Engineer: How does a small protein cover a greasy helix face, pair with an exposed strand edge and accommodate the charges around both? That is the problem at this site on TusD, a sulfurtransferase complex subunit from Buchnera aphidicola.

The target is: MIYTIIIKGSSCGTENSLSALFFSRALICKNKHKIKSIFFVSDGVLNANKFISPEINEYNLKKKWSIFSLTNKVKLNVCFSAALRRGIIGIKETCNIKILEGNLDIFFKISSLEKLSRHIKISDRVIQF

The starting minibinder is: MKFTIFDKNGYELGELEISEDGEIVGVRPNVKSEEQRNFFFDGKEELKDIIKDIMKMLRDFLN

Predicted complex (target, then binder):
């Protein structure tokens, strides 16, 4: 079965992103399921901030998502409007606000809700965390 | 843990709530047709094994 995973929870103070990561790992381990995309929306876009520094005993979920994406060839999509409203800045936006570097992690890609809608239509199941 | 199941049109079909033991302790359907109901509950049954694996991974990770 083909899945699309939607993540609304931030990297800090919630289990949503961690639960989504392990759900995604479990899907891949079953070897009969595929993930079309992982899509961060709302507060979930904060997972893609490369300047987040976890406390001691906190998990570096951004890094774990990056490893998951590379290992399994699954795209990490970040909603454009949600990112902009929360100060998540990709390379294309740096010129418009006169900063030298954006804070979007290199393994995360800015995407649209239109793309999310298309991924939902081709998926057998859509799960939101 | 809570998560929400959607249909292909993006409609929220309902929510599942999972205990720390990996048991489904909450089932909150939001279905309006028999087709949506079957899709939601078939999803619930198929996800049972995945949920057990998730809880094992979480226990191992946190210990």
């Amino acid at each position: 079965m083909i899945y699309t995973i939607i993540i609304k929870g931030s990297s800090c103070g919630t289990e949503n992103s961690l639960s989504a990561l392990f759900f995604s790992r479990a899907l891949i381990c079953k070897n009969k399921h595929k993930i079309k995309s992982i899509f961060f929306v709302s507060d979930g876009v904060l997972n893609a901030n490369k300047f987040i520094s976890p406390e001691i005993n906190e998990y570096n979920l951004k890094k774990k998502w990056s490893i998951f994406s590379l290992t399994n060839k699954v795209k990490l999509n970040v909603c454009f409007s949600a990112a902009l409203r929360r100060g998540i800045i990709g390379i294309k936006e740096t010129c418009n606000i006169k900063i030298l570097e954006g804070n979007l992690d290199i393994f995360f890609k800015i995407s649209s809700l239109e793309k999310l809608s298309r991924h939902i239509k081709i998926s057998d199941r859509v799960i939101q965390f | 843990m809570k998560f929400t199941i959607f249909d292909k049109n993006g409609y929220e079909l309902g929510e599942l709530e999972i205990s720390e033991d990996g048991e489904i302790v909450g089932v909150r359907p939001n279905v309006k047709s028999e087709e949506q109901r079957n899709f939601f509950f078939d999803g619930k049954e198929e996800l049972k094994d995945i949920i057990k694996d998730i809880m094992k991974m979480l226990r191992d990770f946190l210990n």

Analyst: The binder's first strand pairs with target V126 and Q128, while its helix lies across target F22 and F23. All structures and outcomes here are computed predictions about the interface, not measurements.

Engineer: The first trial combines F3V, D42L and G43D in the binder. How does it fare?

Analyst: It ranks far worse than the start. Binder F3 originally rests against target I127 and F129, while D42 and G43 graze target R125. The variant has no reliable placement, and no single swap can be blamed.

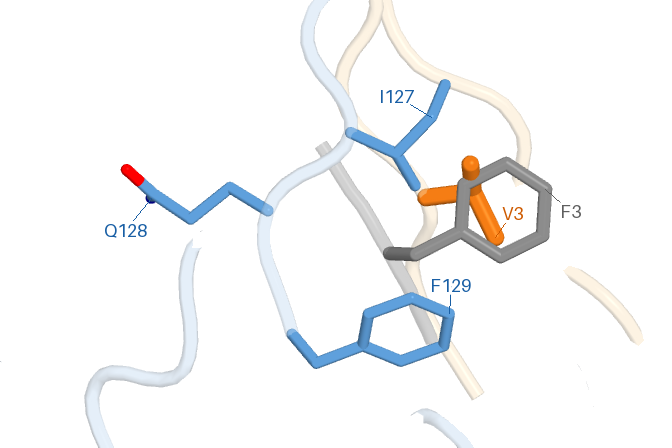
F3V beside target I127, Q128 and F129, with the old side chain gray, the new one orange and target residues blue. Each close-up shows one of several predicted models, with close polar atoms joined by dashes; the text goes by what most predictions agree on, which may be fewer bonds.

Engineer: What about D42A alone?

Analyst: It ranks about level with the start. Either side chain at this helix position only brushes target R125. Binder F39 and M57 pick up contacts with target R125 and R25, respectively, without a net benefit.

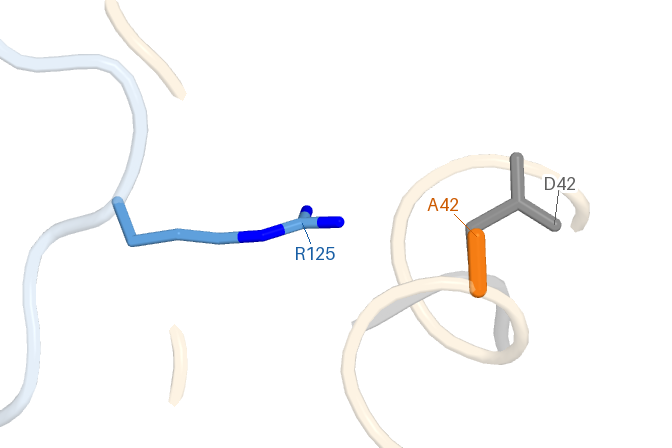
D42A beside target R125.

Engineer: And D42E, which keeps the charge?

Analyst: Again there is no real change. The longer acid still hardly reaches target R125, suggesting that position 42 contributes little.

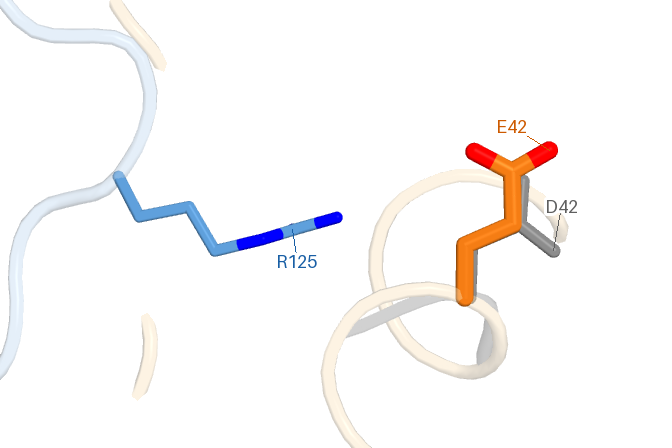
D42E beside target R125.

Engineer: What does F3R do on the strand?

Analyst: It brings a large predicted loss. Phenylalanine's packing against target I127 and F129 gives way to an uncertain pose. That nonpolar patch probably cannot compensate for burying a charge.

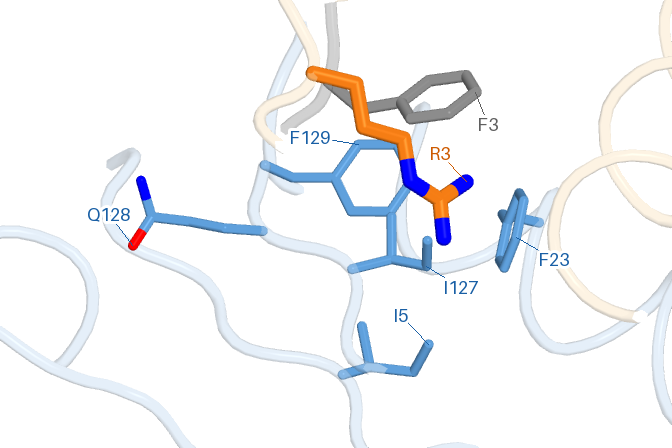
F3R laid onto the earlier design's pose, with target I5, F23, I127, Q128 and F129.

Engineer: How does E46M on the helix compare?

Analyst: It ranks about the same as the start. Methionine keeps the contact with target M1 but gives up the salt bridge to target R125. Binder F39 now leans on that arginine, which may compensate.

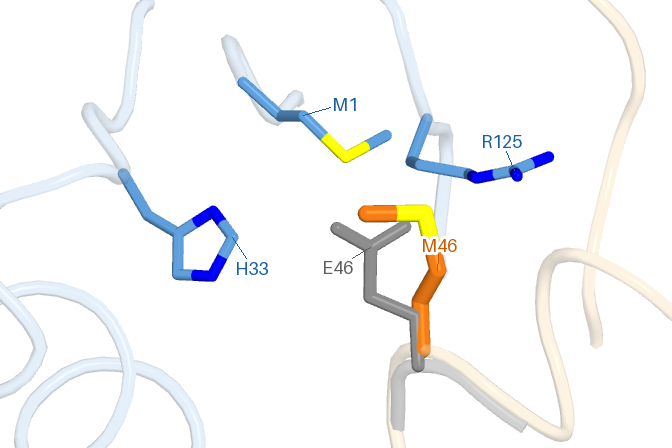
E46M with target M1, H33 and R125.

Engineer: Suppose F3P, F39I and E46Y come together.

Analyst: That ranks worse. The swaps alter the strand's packing residue, a light contact with target D124 and R125, and the salt bridge to R125. No dependable pose emerges. Proline often disrupts strands, but its share is not isolated.

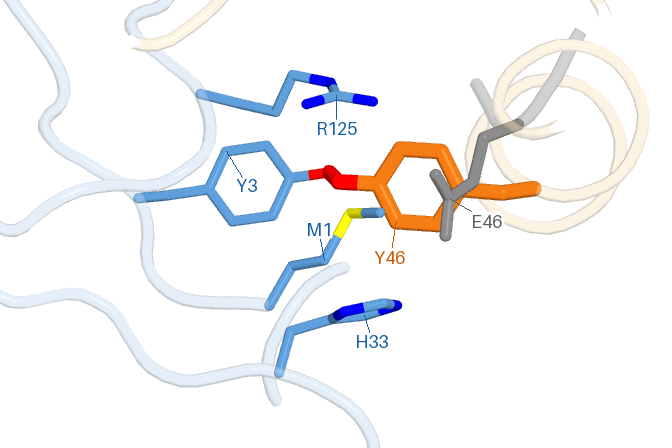
E46Y with target M1, Y3, H33 and R125.

Engineer: What comes of F39S, G43S and M57F?

Analyst: The ranking holds steady, so the start remains the running best. Binder S39 has no lasting target contact, S43 gains packing and a hydrogen bond with target R125, and F57 covers target F22 and A26 as methionine does. Gains and losses may be cancelling.

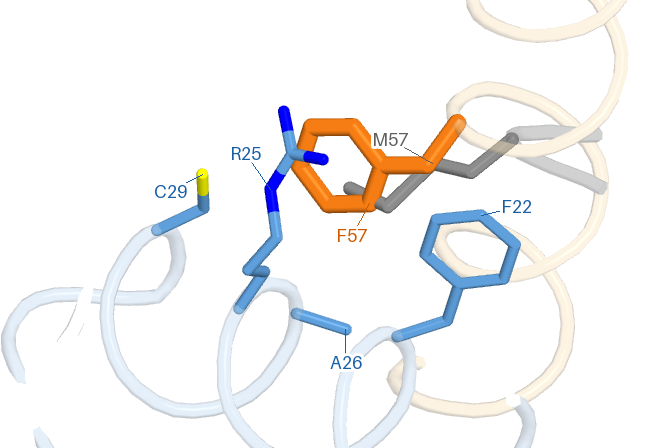
M57F with target F22, R25, A26 and C29.

Engineer: And M1E, E46W and M57R?

Analyst: Together they rank far worse. In the start, binder M1 touches target S19, E46 pairs with target R125, and M57 covers target F22 and A26. Charging two packing positions while adding a bulky ring could disturb all of this, but the new contacts cannot be trusted.

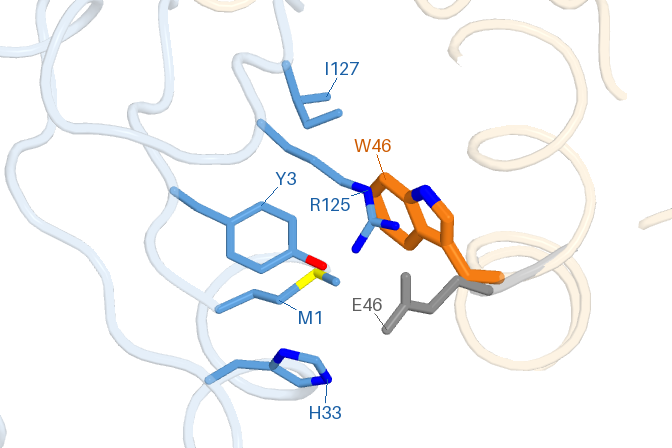
E46W with target M1, Y3, H33, R125 and I127.

Engineer: How about F3Y, F6Y and D42L?

Analyst: The predicted loss is large, and the pose is unresolved. The original rings lie on the target's strand, F3 on I127 and F129, and F6 on V126 and Q128. Burying new hydroxyls may be costly, though D42L, near target R125, cannot be cleared.

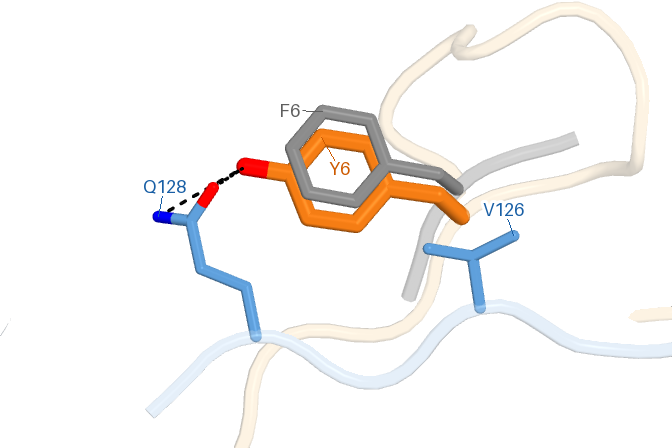
F6Y with target V126 and Q128.

Engineer: What happens with I50Y by itself?

Analyst: It ranks worse than the start. Binder I50 fits against target F23 and K30, whereas the tyrosine variant finds no convincing placement. The longer ring may be too big for the space between the helices.

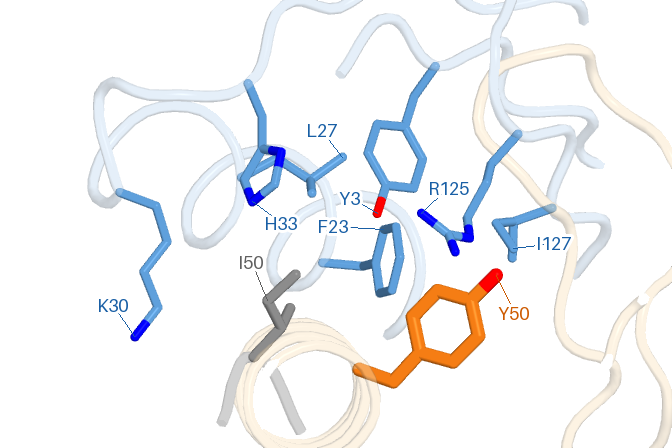
I50Y laid onto the earlier design's pose, with target residues including F23, L27 and K30.

Engineer: And G43T by itself?

Analyst: That is a large predicted gain, and it becomes the running best. Glycine scarcely meets target R125, while threonine packs against it and forms a hydrogen bond. Binder E46 adds a hydrogen bond to target Y3 and contact with H33, and binder I54 reaches target A26. Threonine's hydroxyl and methyl plausibly help seat the helix.

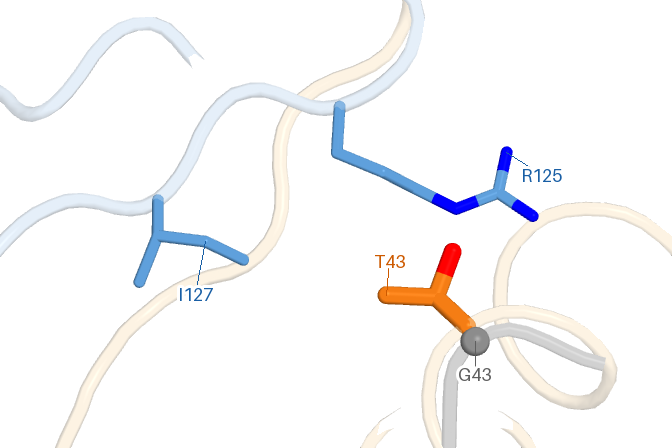
G43T with target R125 and I127.

Engineer: With T43 carried forward, what do T4V, K8D and D53W do?

Analyst: They rank far worse, leaving the placement uncertain. In the running best, T4 pairs through its backbone with target Q128, loop residue K8 lies near target D124, and D53 forms a salt bridge with target K30. Repulsion between aspartates or tryptophan's bulk could contribute, but the trial cannot separate the swaps.

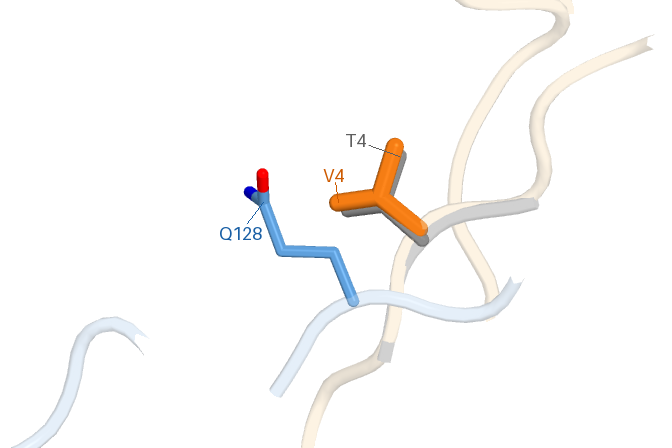
T4V beside target Q128.

Engineer: How does the helix take L47F?

Analyst: It suffers a large predicted loss. Leucine contacts target Y3 and F23, while phenylalanine contacts F23 and I127. Despite some new contacts elsewhere, binder E46 loses target H33 and binder I54 loses target A26. The ring seems to shift the helix from its favored seat.

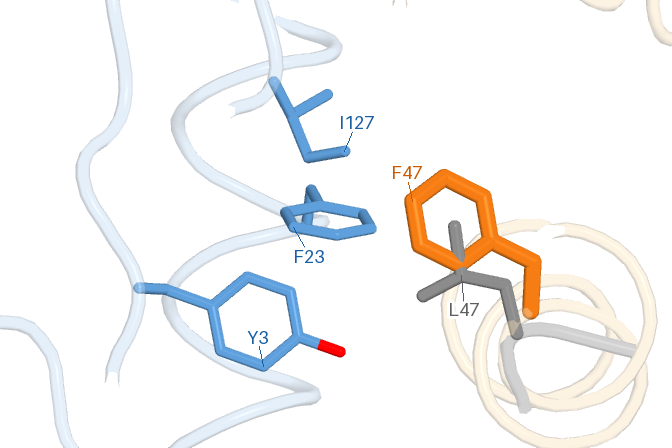
L47F with target Y3, F23 and I127.

Engineer: What about F3M?

Analyst: It is about even with the running best and is not kept. Methionine reaches target F23, I127 and F129 just as phenylalanine now does, with some reshuffling of helix contacts. An aromatic ring appears unnecessary here.

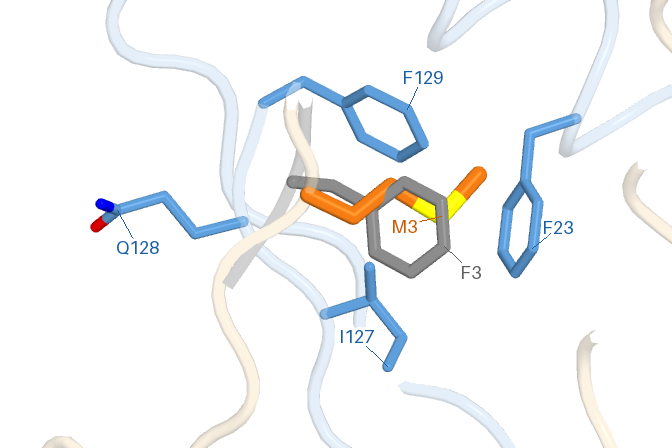
F3M with target F23, I127, Q128 and F129.

Engineer: And F39D together with I54S?

Analyst: The pair ranks better and becomes the running best. Binder D39 turns a glancing contact into a salt bridge with target R125. The smaller S54 keeps target F22 and F23 but loses A26, while binder I50 gains contact with target F23. Either charge pairing or a closer helix fit could explain the result.

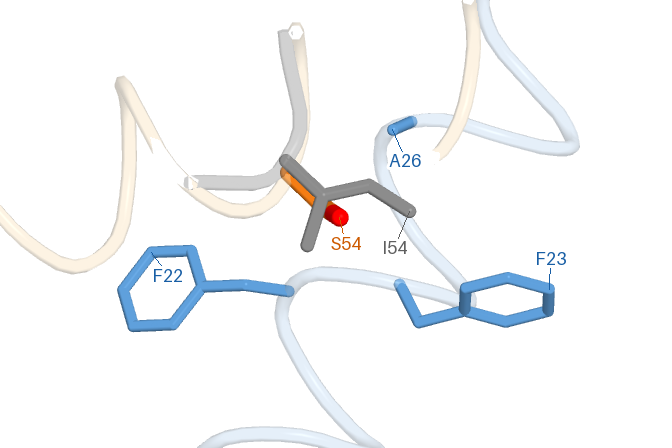
I54S with target F22, F23 and A26.

Engineer: From there, what do F3M, D39F and D53L give?

Analyst: They give a predicted gain, and all are carried forward. Binder M3 keeps the same nonpolar partners. Restored F39 packs against target R125 in place of the salt bridge, and L53 trades the salt bridge with target K30 for packing on A26. Binder L47 and M57 also gain target I127 and R25, while I50 and S54 lose target K30 and F22. More nonpolar coverage may help, but no swap earns the credit alone.

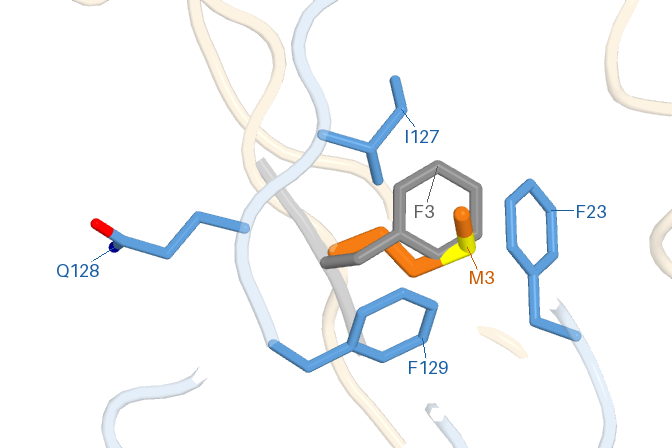
F3M against target F23, I127, Q128 and F129.

Engineer: What does K8L do in the loop?

Analyst: The ranking is essentially unchanged, so lysine stays. Binder K8 now forms a salt bridge with target D124, while leucine rests against target S123 and D124. The two arrangements seem comparably useful.

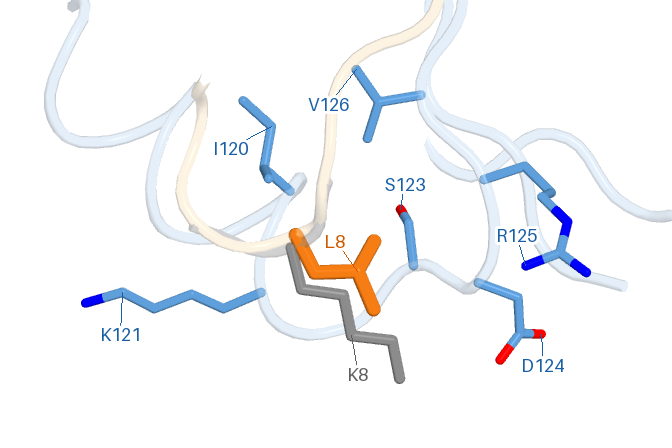
K8L with target residues including K121, S123 and D124.

Engineer: Which design ranks best overall?

Analyst: The one carrying F3M, G43T, D53L and I54S. It ranks far better than the start, and its predicted interface is confident.

Its sequence is: MKMTIFDKNGYELGELEISEDGEIVGVRPNVKSEEQRNFFFDTKEELKDIIKLSMKMLRDFLN

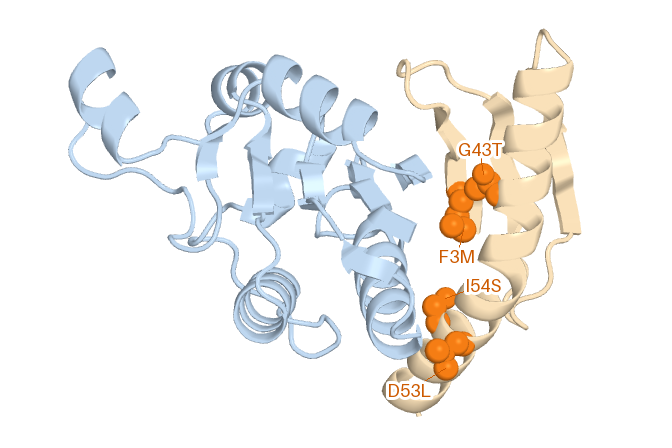
The final complex, with the target pale blue, the binder pale orange and side chains that differ from the start as orange spheres.

Engineer: So what does this target want from a binder?

Analyst: The predictions favor a strand whose positions 4 and 6 pair with the backbone of target Q128 and V126, with phenylalanine or methionine at position 3 against target F23, I127 and F129. On the helix, they favor threonine at 43 against target R125, the clearest single gain, and aliphatic side chains at 47 and 50 beside target F23.

In the best model, binder M57, L58, F61 and L62 extend the nonpolar cover over target L18, F22 and Y59. Binder L53 and S54 have support only in combination with other swaps. There is some latitude at binder positions 8, 42 and 46, where the single swaps make little difference.

The things to avoid are arginine at 3 and bulky rings like phenylalanine at 47 or tyrosine at 50. Valine, proline or tyrosine at 3 and aromatics at 46 also merit caution, though their predicted losses are shared with other swaps.